# Reshaping a minibinder for a Rhizobiaceae spike base protein

The target is a spike base protein of the RCAP_Rcc01079 family from Rhizobiaceae, or possibly one domain of it: MSDTFSDSAKRASAVTASDVTVVDCQAVYVGGAGNLAVQHYDGGPTITYTAIAVGVVHRISAYRIMAATTATAIVALY

The starting design is a 69-residue minibinder: SNEEERIRRKFAALGARFAAKLKAGGGSSEDILRVVRLFQQMNEALERGASDEEMWRILREIEEVLNRM

The predicted pose of the binder on its target:
């Protein structure tokens, strides 16, 4: 069963992957195929979610969406 | 079926348009959130095998939001 966080989210913002920009979001929508590289907390390791499912919202808390990300059409949800 | 192929092709095209709008910095938070919700609705419709009529209705709504973004 898919997570319906998009129904409760109050704000959405387009994401440009960056090793410095803080997004600090509660969920991530991915529209274009690729890998999602996430730093879950400041100072933490980069965790790469390979071939992440597209067209859906993932309940992934992300402090940063790292520049190594190859997935596209990324939306942070708050 | 041929209609399902057309539906899936249109859905992919709208996905590409959404990606382009996001890259260009287009769309308010509200519009972006609505498109995300509609994509989820469309994926759910595809998964359960919803009618062509329902799926075209969702696709038209996505396109309407993208046009004003």
């Amino acid at each position: 069963m898919s997570d319906t966080f998009s129904d409760s989210a109050k704000r959405a913002s387009a994401v440009t992957a960056s090793d410095v920009t803080v997004v600090d979001c509660q969920a991530v929508y991915v529209g274009g195929a690729g890998n999602l590289a996430v730093q879950h907390y400041d100072g933490g390791p980069t965790i790469t979610y390979t071939a992440i499912a597209v067209g859906v919202v993932h309940r992934i808390s992300a402090y940063r969406i790292m520049a190594a990300t190859t997935a596209t059409a990324i939306v942070a949800l708050y | 079926s041929n209609e399902e192929e057309r539906i899936r092709r249109k859905f992919a095209a709208l996905g590409a348009r959404f990606a382009a709008k996001l890259k260009a910095g287009g769309g308010s938070s509200e519009d972006i959130l609505r498109v995300v919700r509609l994509f989820q609705q469309m994926n759910e419709a595809l998964e359960r095998g919803a009618s062509d009529e329902e799926m075209w209705r969702i696709l038209r709504e996505i396109e309407e939001v993208l046009n004003r973004m």

The site combines target strands carrying Ala12, Tyr29, Val75 and Leu77 with loops around Ser6, Gly55 and Ala73. The binder's second helix supplies most of the starting contacts, joined by Phe18 and Leu22 from its first helix. Every structure and binding outcome here is computed, and nothing has been measured.

Each mutant is compared with the parent sequence, meaning the best design up to that point.

## N43H

Does N43H leave binding intact? Yes, predicted binding is essentially untouched. The binder's Asn43, on the second helix, hydrogen-bonds to the backbone of target Gly55. Histidine keeps that bond and also rests against target Gly55 and Val56. The extra contact brings no clear benefit, so Asn43 stays.

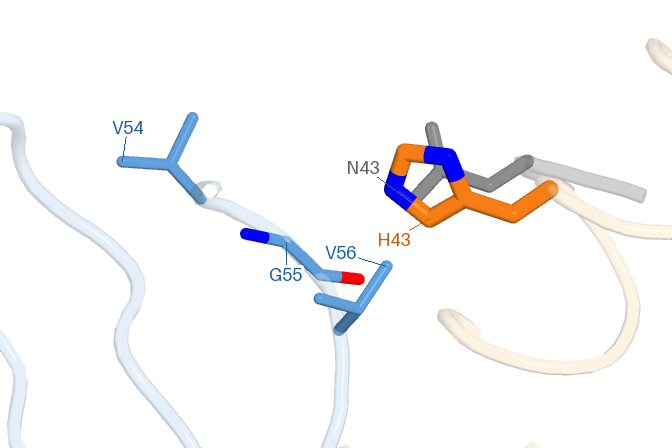
N43H beside target Val54, Gly55 and Val56, with the old side chain in gray, the new one in orange and target residues in blue. Dashes in these pictures mark polar contacts in a single prediction; some don't hold up in repeat predictions, and the text doesn't count them.

## L22K

Is the L22K mutant predicted to improve on the parent sequence? No, it is a large step backward. Binder Leu22 lies against target Ala14, Ala73 and Val75, all nonpolar. With lysine there, the binder cannot be placed reliably on the target. A likely reason is that this patch suits leucine's shape and offers nothing to offset burying a charge.

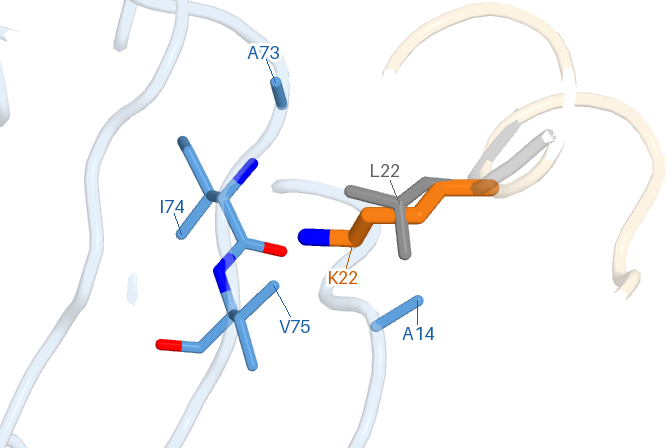
L22K overlaid on the parent's pose, near target Ala14, Ala73 and Val75.

## F18I

Does binding drop with F18I? Yes, it is predicted to drop. The binder's Phe18 leans on target Tyr29, whereas isoleucine finds no lasting contact. Binder Gln40 also loses its hydrogen bond to the backbone of target Asp3. The shorter, branched side chain probably cannot span the gap from the first helix to the tyrosine.

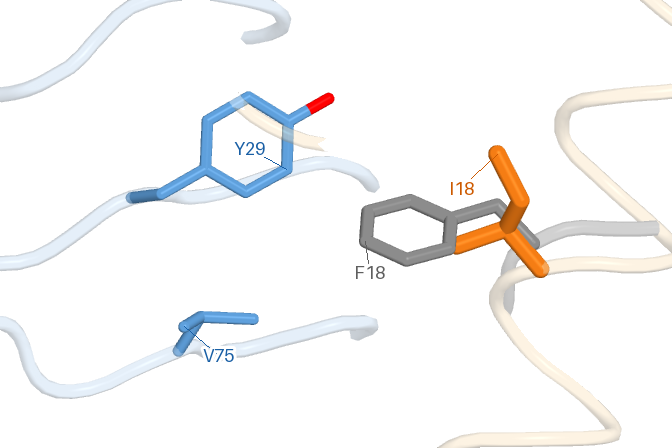
F18I with target Tyr29 and Val75.

## F39I

What is the verdict on F39I? Beneficial, according to the prediction. Binder Phe39 meets target Tyr29 from the second helix, and isoleucine keeps that contact, so an aromatic ring appears unnecessary here. The smaller side chain may fit more comfortably, though the contacts alone do not explain the gain. F39I joins the parent sequence.

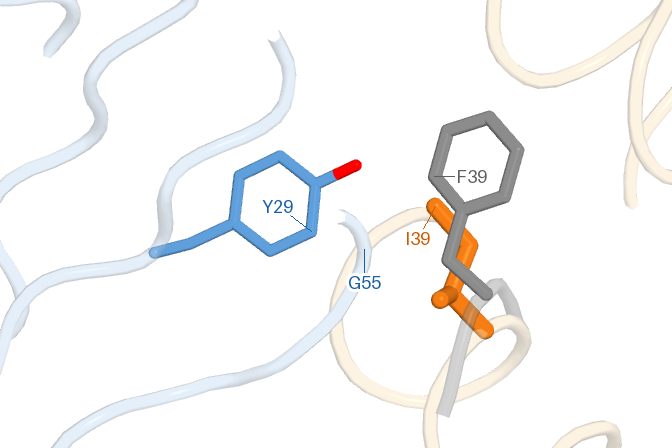
F39I with target Tyr29 and Gly55.

## L22F

Before L22F goes on an order sheet, does it hurt binding? Yes, predicted binding suffers badly. In the current parent sequence, Leu22 touches target Ala73 and Val75, while the mutant has no dependable bound arrangement. Phenylalanine is nonpolar too, so this result and the lysine result together suggest that the patch selects for shape as well as greasiness.

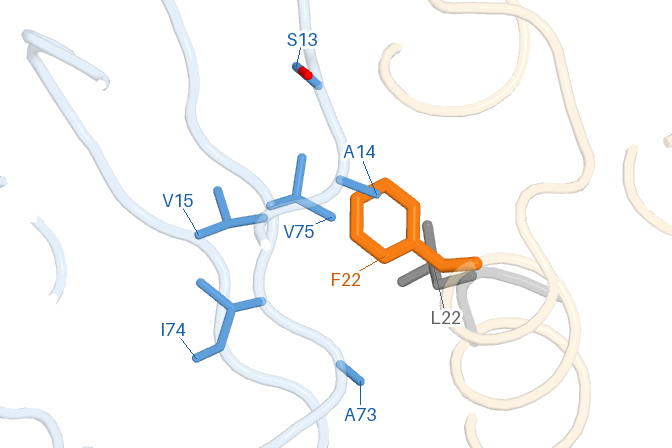
L22F superimposed on the parent's pose, near target Ala14, Ala73 and Val75.

## L33W

Does the L33W mutant show enhanced affinity over the parent sequence? No, its predicted affinity is diminished. Leu33, on the binder's second helix, nestles against target Ala9, Lys10 and Ala12. Tryptophan touches target Phe5 and Lys10 instead, and the binder shifts.

Binder Arg37 also loses its packing against target Ser6 and its hydrogen bonds to the backbone of Ser6 and Ala9. The large ring seems unable to fit the space that leucine fills.

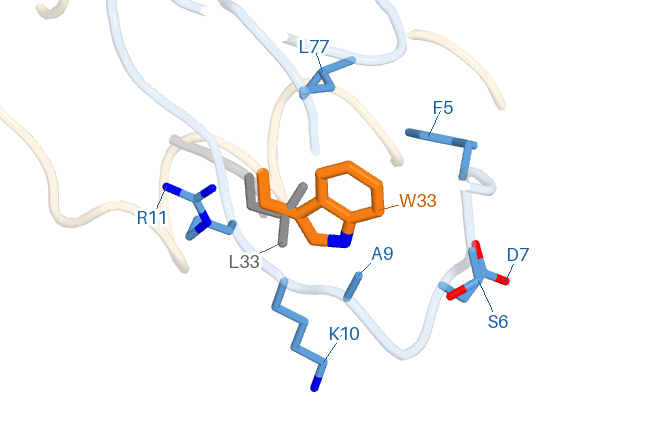
L33W among target Phe5, Ser6, Ala9 and Lys10.

## V36L

Does binding survive V36L? Yes, it is computed to be essentially unchanged. Val36, on the binder's second helix, contacts target Tyr29. Leucine keeps that contact and reaches target Leu77, while binder Gln40 picks up target Thr4. There appears to be room for a slightly longer nonpolar side chain but little reward, and Val36 stays.

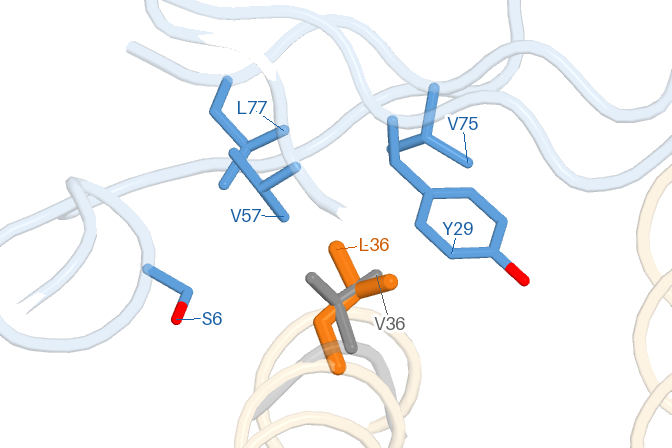
V36L with target Tyr29, Val75 and Leu77.

## R37E

Is R37E predicted to be an improvement on the parent sequence? No, the two are roughly equal. Arg37, on the binder's second helix, hydrogen-bonds to the backbone of target Ser6, Asp7 and Ala9 and lies against Ser6. Glutamate reverses the charge and keeps only the packing. Those bonds may be worth little on balance, perhaps because water can satisfy the same loop atoms. Arg37 is retained.

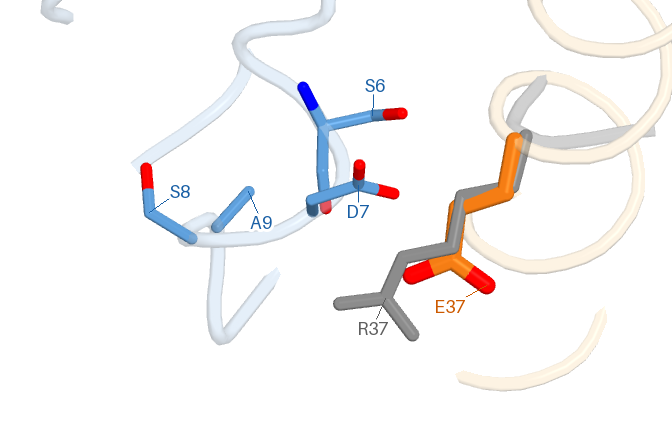
R37E beside target Ser6, Asp7, Ser8 and Ala9.

## N43F

Does binding to the target fall in the N43F mutant? Yes, modelled binding falls. Phenylalanine touches target Gly55 but cannot make asparagine's hydrogen bond to its backbone. A new bond between binder Glu44 and target Ser2 does not make up the difference. Since histidine keeps the Gly55 bond and holds level, that bond probably matters.

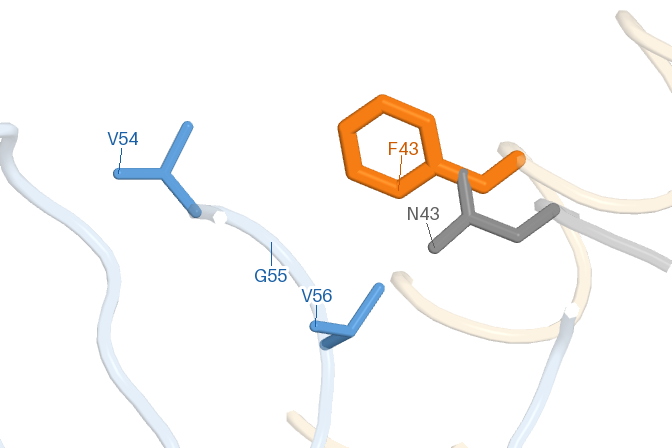
N43F beside target Val54, Gly55 and Val56.

## L33S

How does L33S fare? The prediction is strongly detrimental. Binder Leu33 covers target Ala9, Lys10 and Ala12, but with serine no trustworthy picture of the complex emerges. A small polar side chain presumably leaves too much of that surface unfilled.

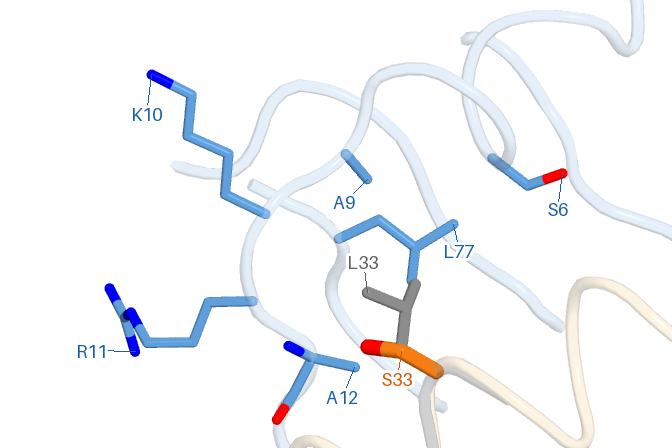
L33S laid over the parent's pose, near target Ala9, Lys10 and Ala12.

## A19L

Would choosing A19L hurt binding? Yes, it is expected to suffer greatly. Ala19, on the binder's first helix, only grazes target Ala73, and leucine makes fuller contact with it. That added contact does not explain the loss. One possibility is that the helix approaches the target too closely here to carry extra bulk comfortably.

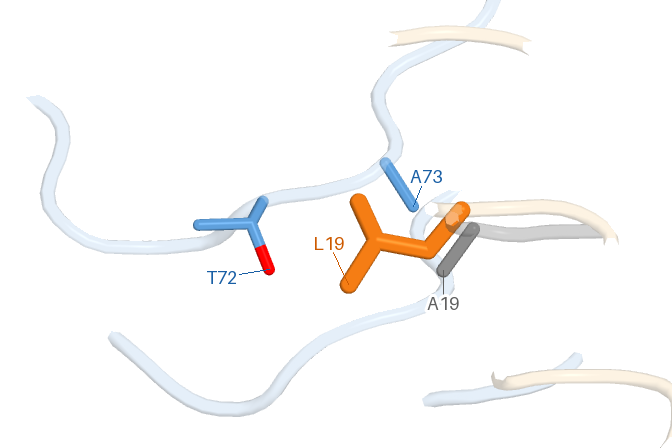
A19L with target Thr72 and Ala73.

## L33A

Is affinity enhanced in the L33A mutant? No, computed affinity is sharply diminished. Where binder Leu33 sits against target Ala9, Lys10 and Ala12, alanine leaves the binder's whole placement uncertain. Alanine is nonpolar and favors helices, so polarity alone is unlikely to explain the serine result. With tryptophan also losing ground, the position seems to need roughly leucine's size and shape.

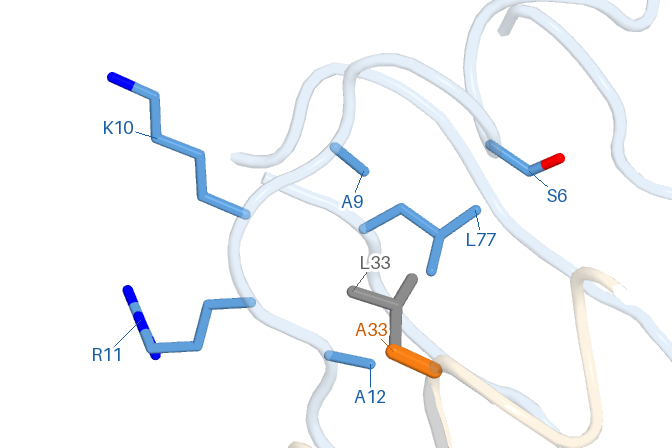
L33A overlaid on the parent's pose, near target Ala9, Lys10 and Ala12.

## R37S

Does R37S leave binding intact? Yes, the prediction hardly moves. Serine gives up binder Arg37's contacts with target Ser6 and Ala9, making just a hydrogen bond to target Asp7. As with glutamate, arginine's network along the loop looks dispensable. Replacing it gains nothing either, so the parent sequence is unchanged.

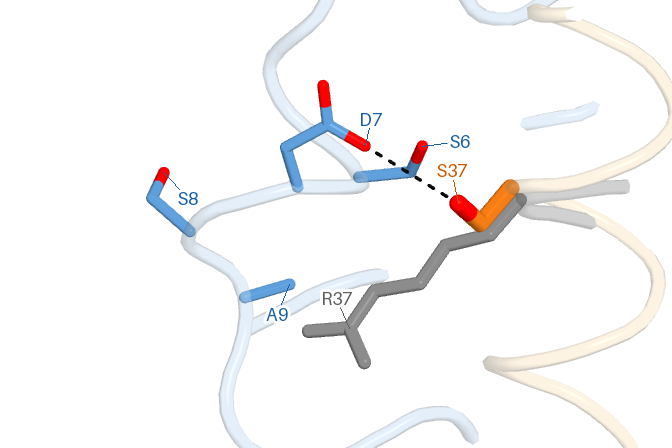
R37S beside target Ser6, Asp7, Ser8 and Ala9.

## F11R

Is the F11R mutant predicted to do better than the parent sequence? Yes, it is an improvement. Neither phenylalanine nor arginine at this position on the binder's first helix makes persistent contact with the target. The only new contact is between binder Gln40 and target Thr4, which leaves the gain largely unexplained. A charged side chain may simply suit a position at the edge of the interface. F11R is carried forward with F39I.

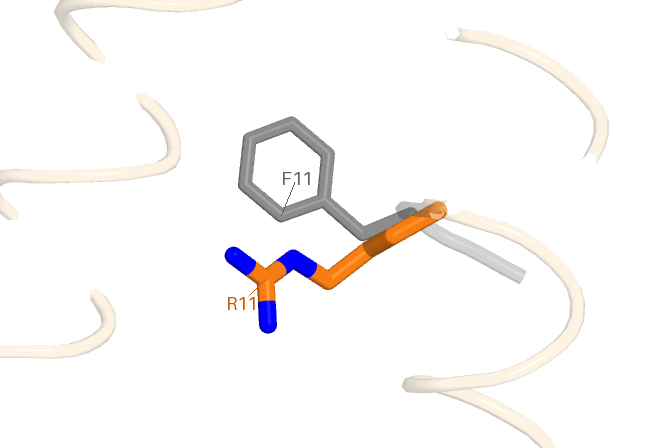
F11R on the binder, with no target residue near enough to be drawn.

## R37V

Does binding drop with R37V? No, it holds steady in the prediction. Valine still touches target Ser6 but loses arginine's hydrogen bonds to the loop backbone, while binder Val36 gains contact with target Val75. Acidic, small polar and nonpolar replacements all perform about as well as Arg37, which remains in the parent sequence.

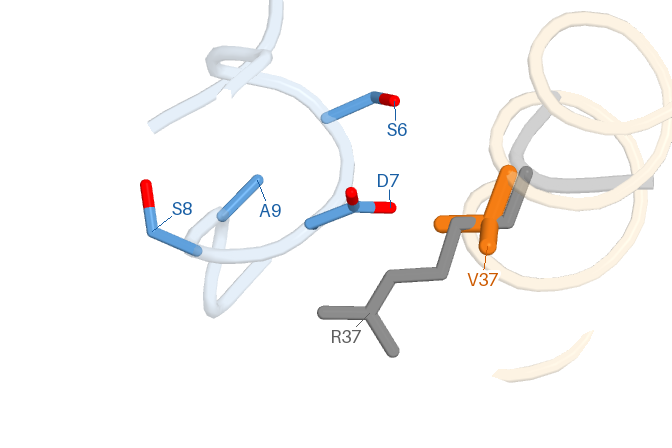
R37V beside target Ser6, Asp7, Ser8 and Ala9.

## G15V

And the verdict on G15V? The substitution is predicted to be beneficial. Gly15, on the binder's first helix, has no consistent contact with the target, whereas valine reaches target Gly55. Binder Arg11 now hydrogen-bonds to the backbone of that same glycine. On the second helix, Val36 gains target Val75, and Gln40 trades target Thr4 for Ser6.

Valine plausibly fills a gap, and replacing a flexible glycine may also steady the helix. G15V is kept.

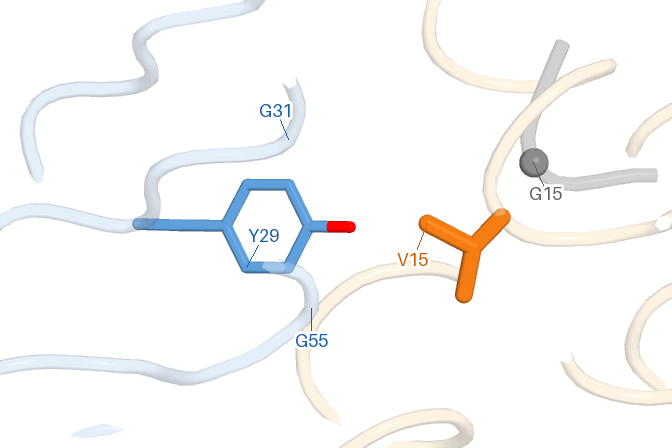
G15V with target Tyr29, Gly31 and Gly55.

## F11R, G15V and F39I together

The best design overall carries these three substitutions: SNEEERIRRKRAALVARFAAKLKAGGGSSEDILRVVRLIQQMNEALERGASDEEMWRILREIEEVLNRM

It is predicted to bind far better than the starting design, and its interface is modelled with confidence.

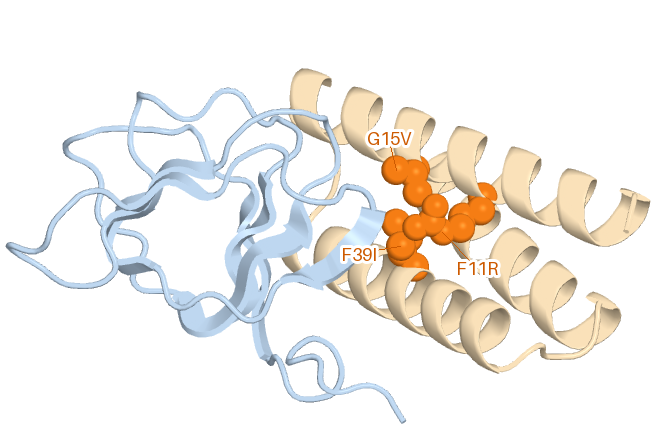
The final complex, with the target in pale blue, the binder in pale orange and the side chains changed by F11R, G15V and F39I as orange spheres.

## What this target wants from a binder

The predictions favor a closely fitted nonpolar face. The binder positions that look most essential are Leu22, against target Ala73 and Val75, and Leu33, against target Ala9, Lys10 and Ala12. Leucine beats every alternative tried at both. Around target Tyr29, the preferred binder residues are phenylalanine at 18, isoleucine at 39 and either valine or leucine at 36. The same phenylalanine-to-isoleucine substitution has opposite effects at 18 and 39, and it helps only where the tyrosine contact survives.

Near target Gly55, the predictions favor valine at binder position 15 and a hydrogen-bonding side chain, asparagine or histidine, at 43. Arginine is preferred to phenylalanine at 11, although its benefit appears before its bond to Gly55 does. Binder position 37 tolerates varied chemistry despite arginine's conspicuous hydrogen bonds. Binder Ser29, Ile32, Gln40 and Glu44 also touch the target, but their preferences are untested.

The changes to avoid, by these predictions, are lysine or phenylalanine at binder position 22, a much smaller or larger residue at 33, added bulk at 19, a shorter reach at 18 and loss of the hydrogen bond at 43.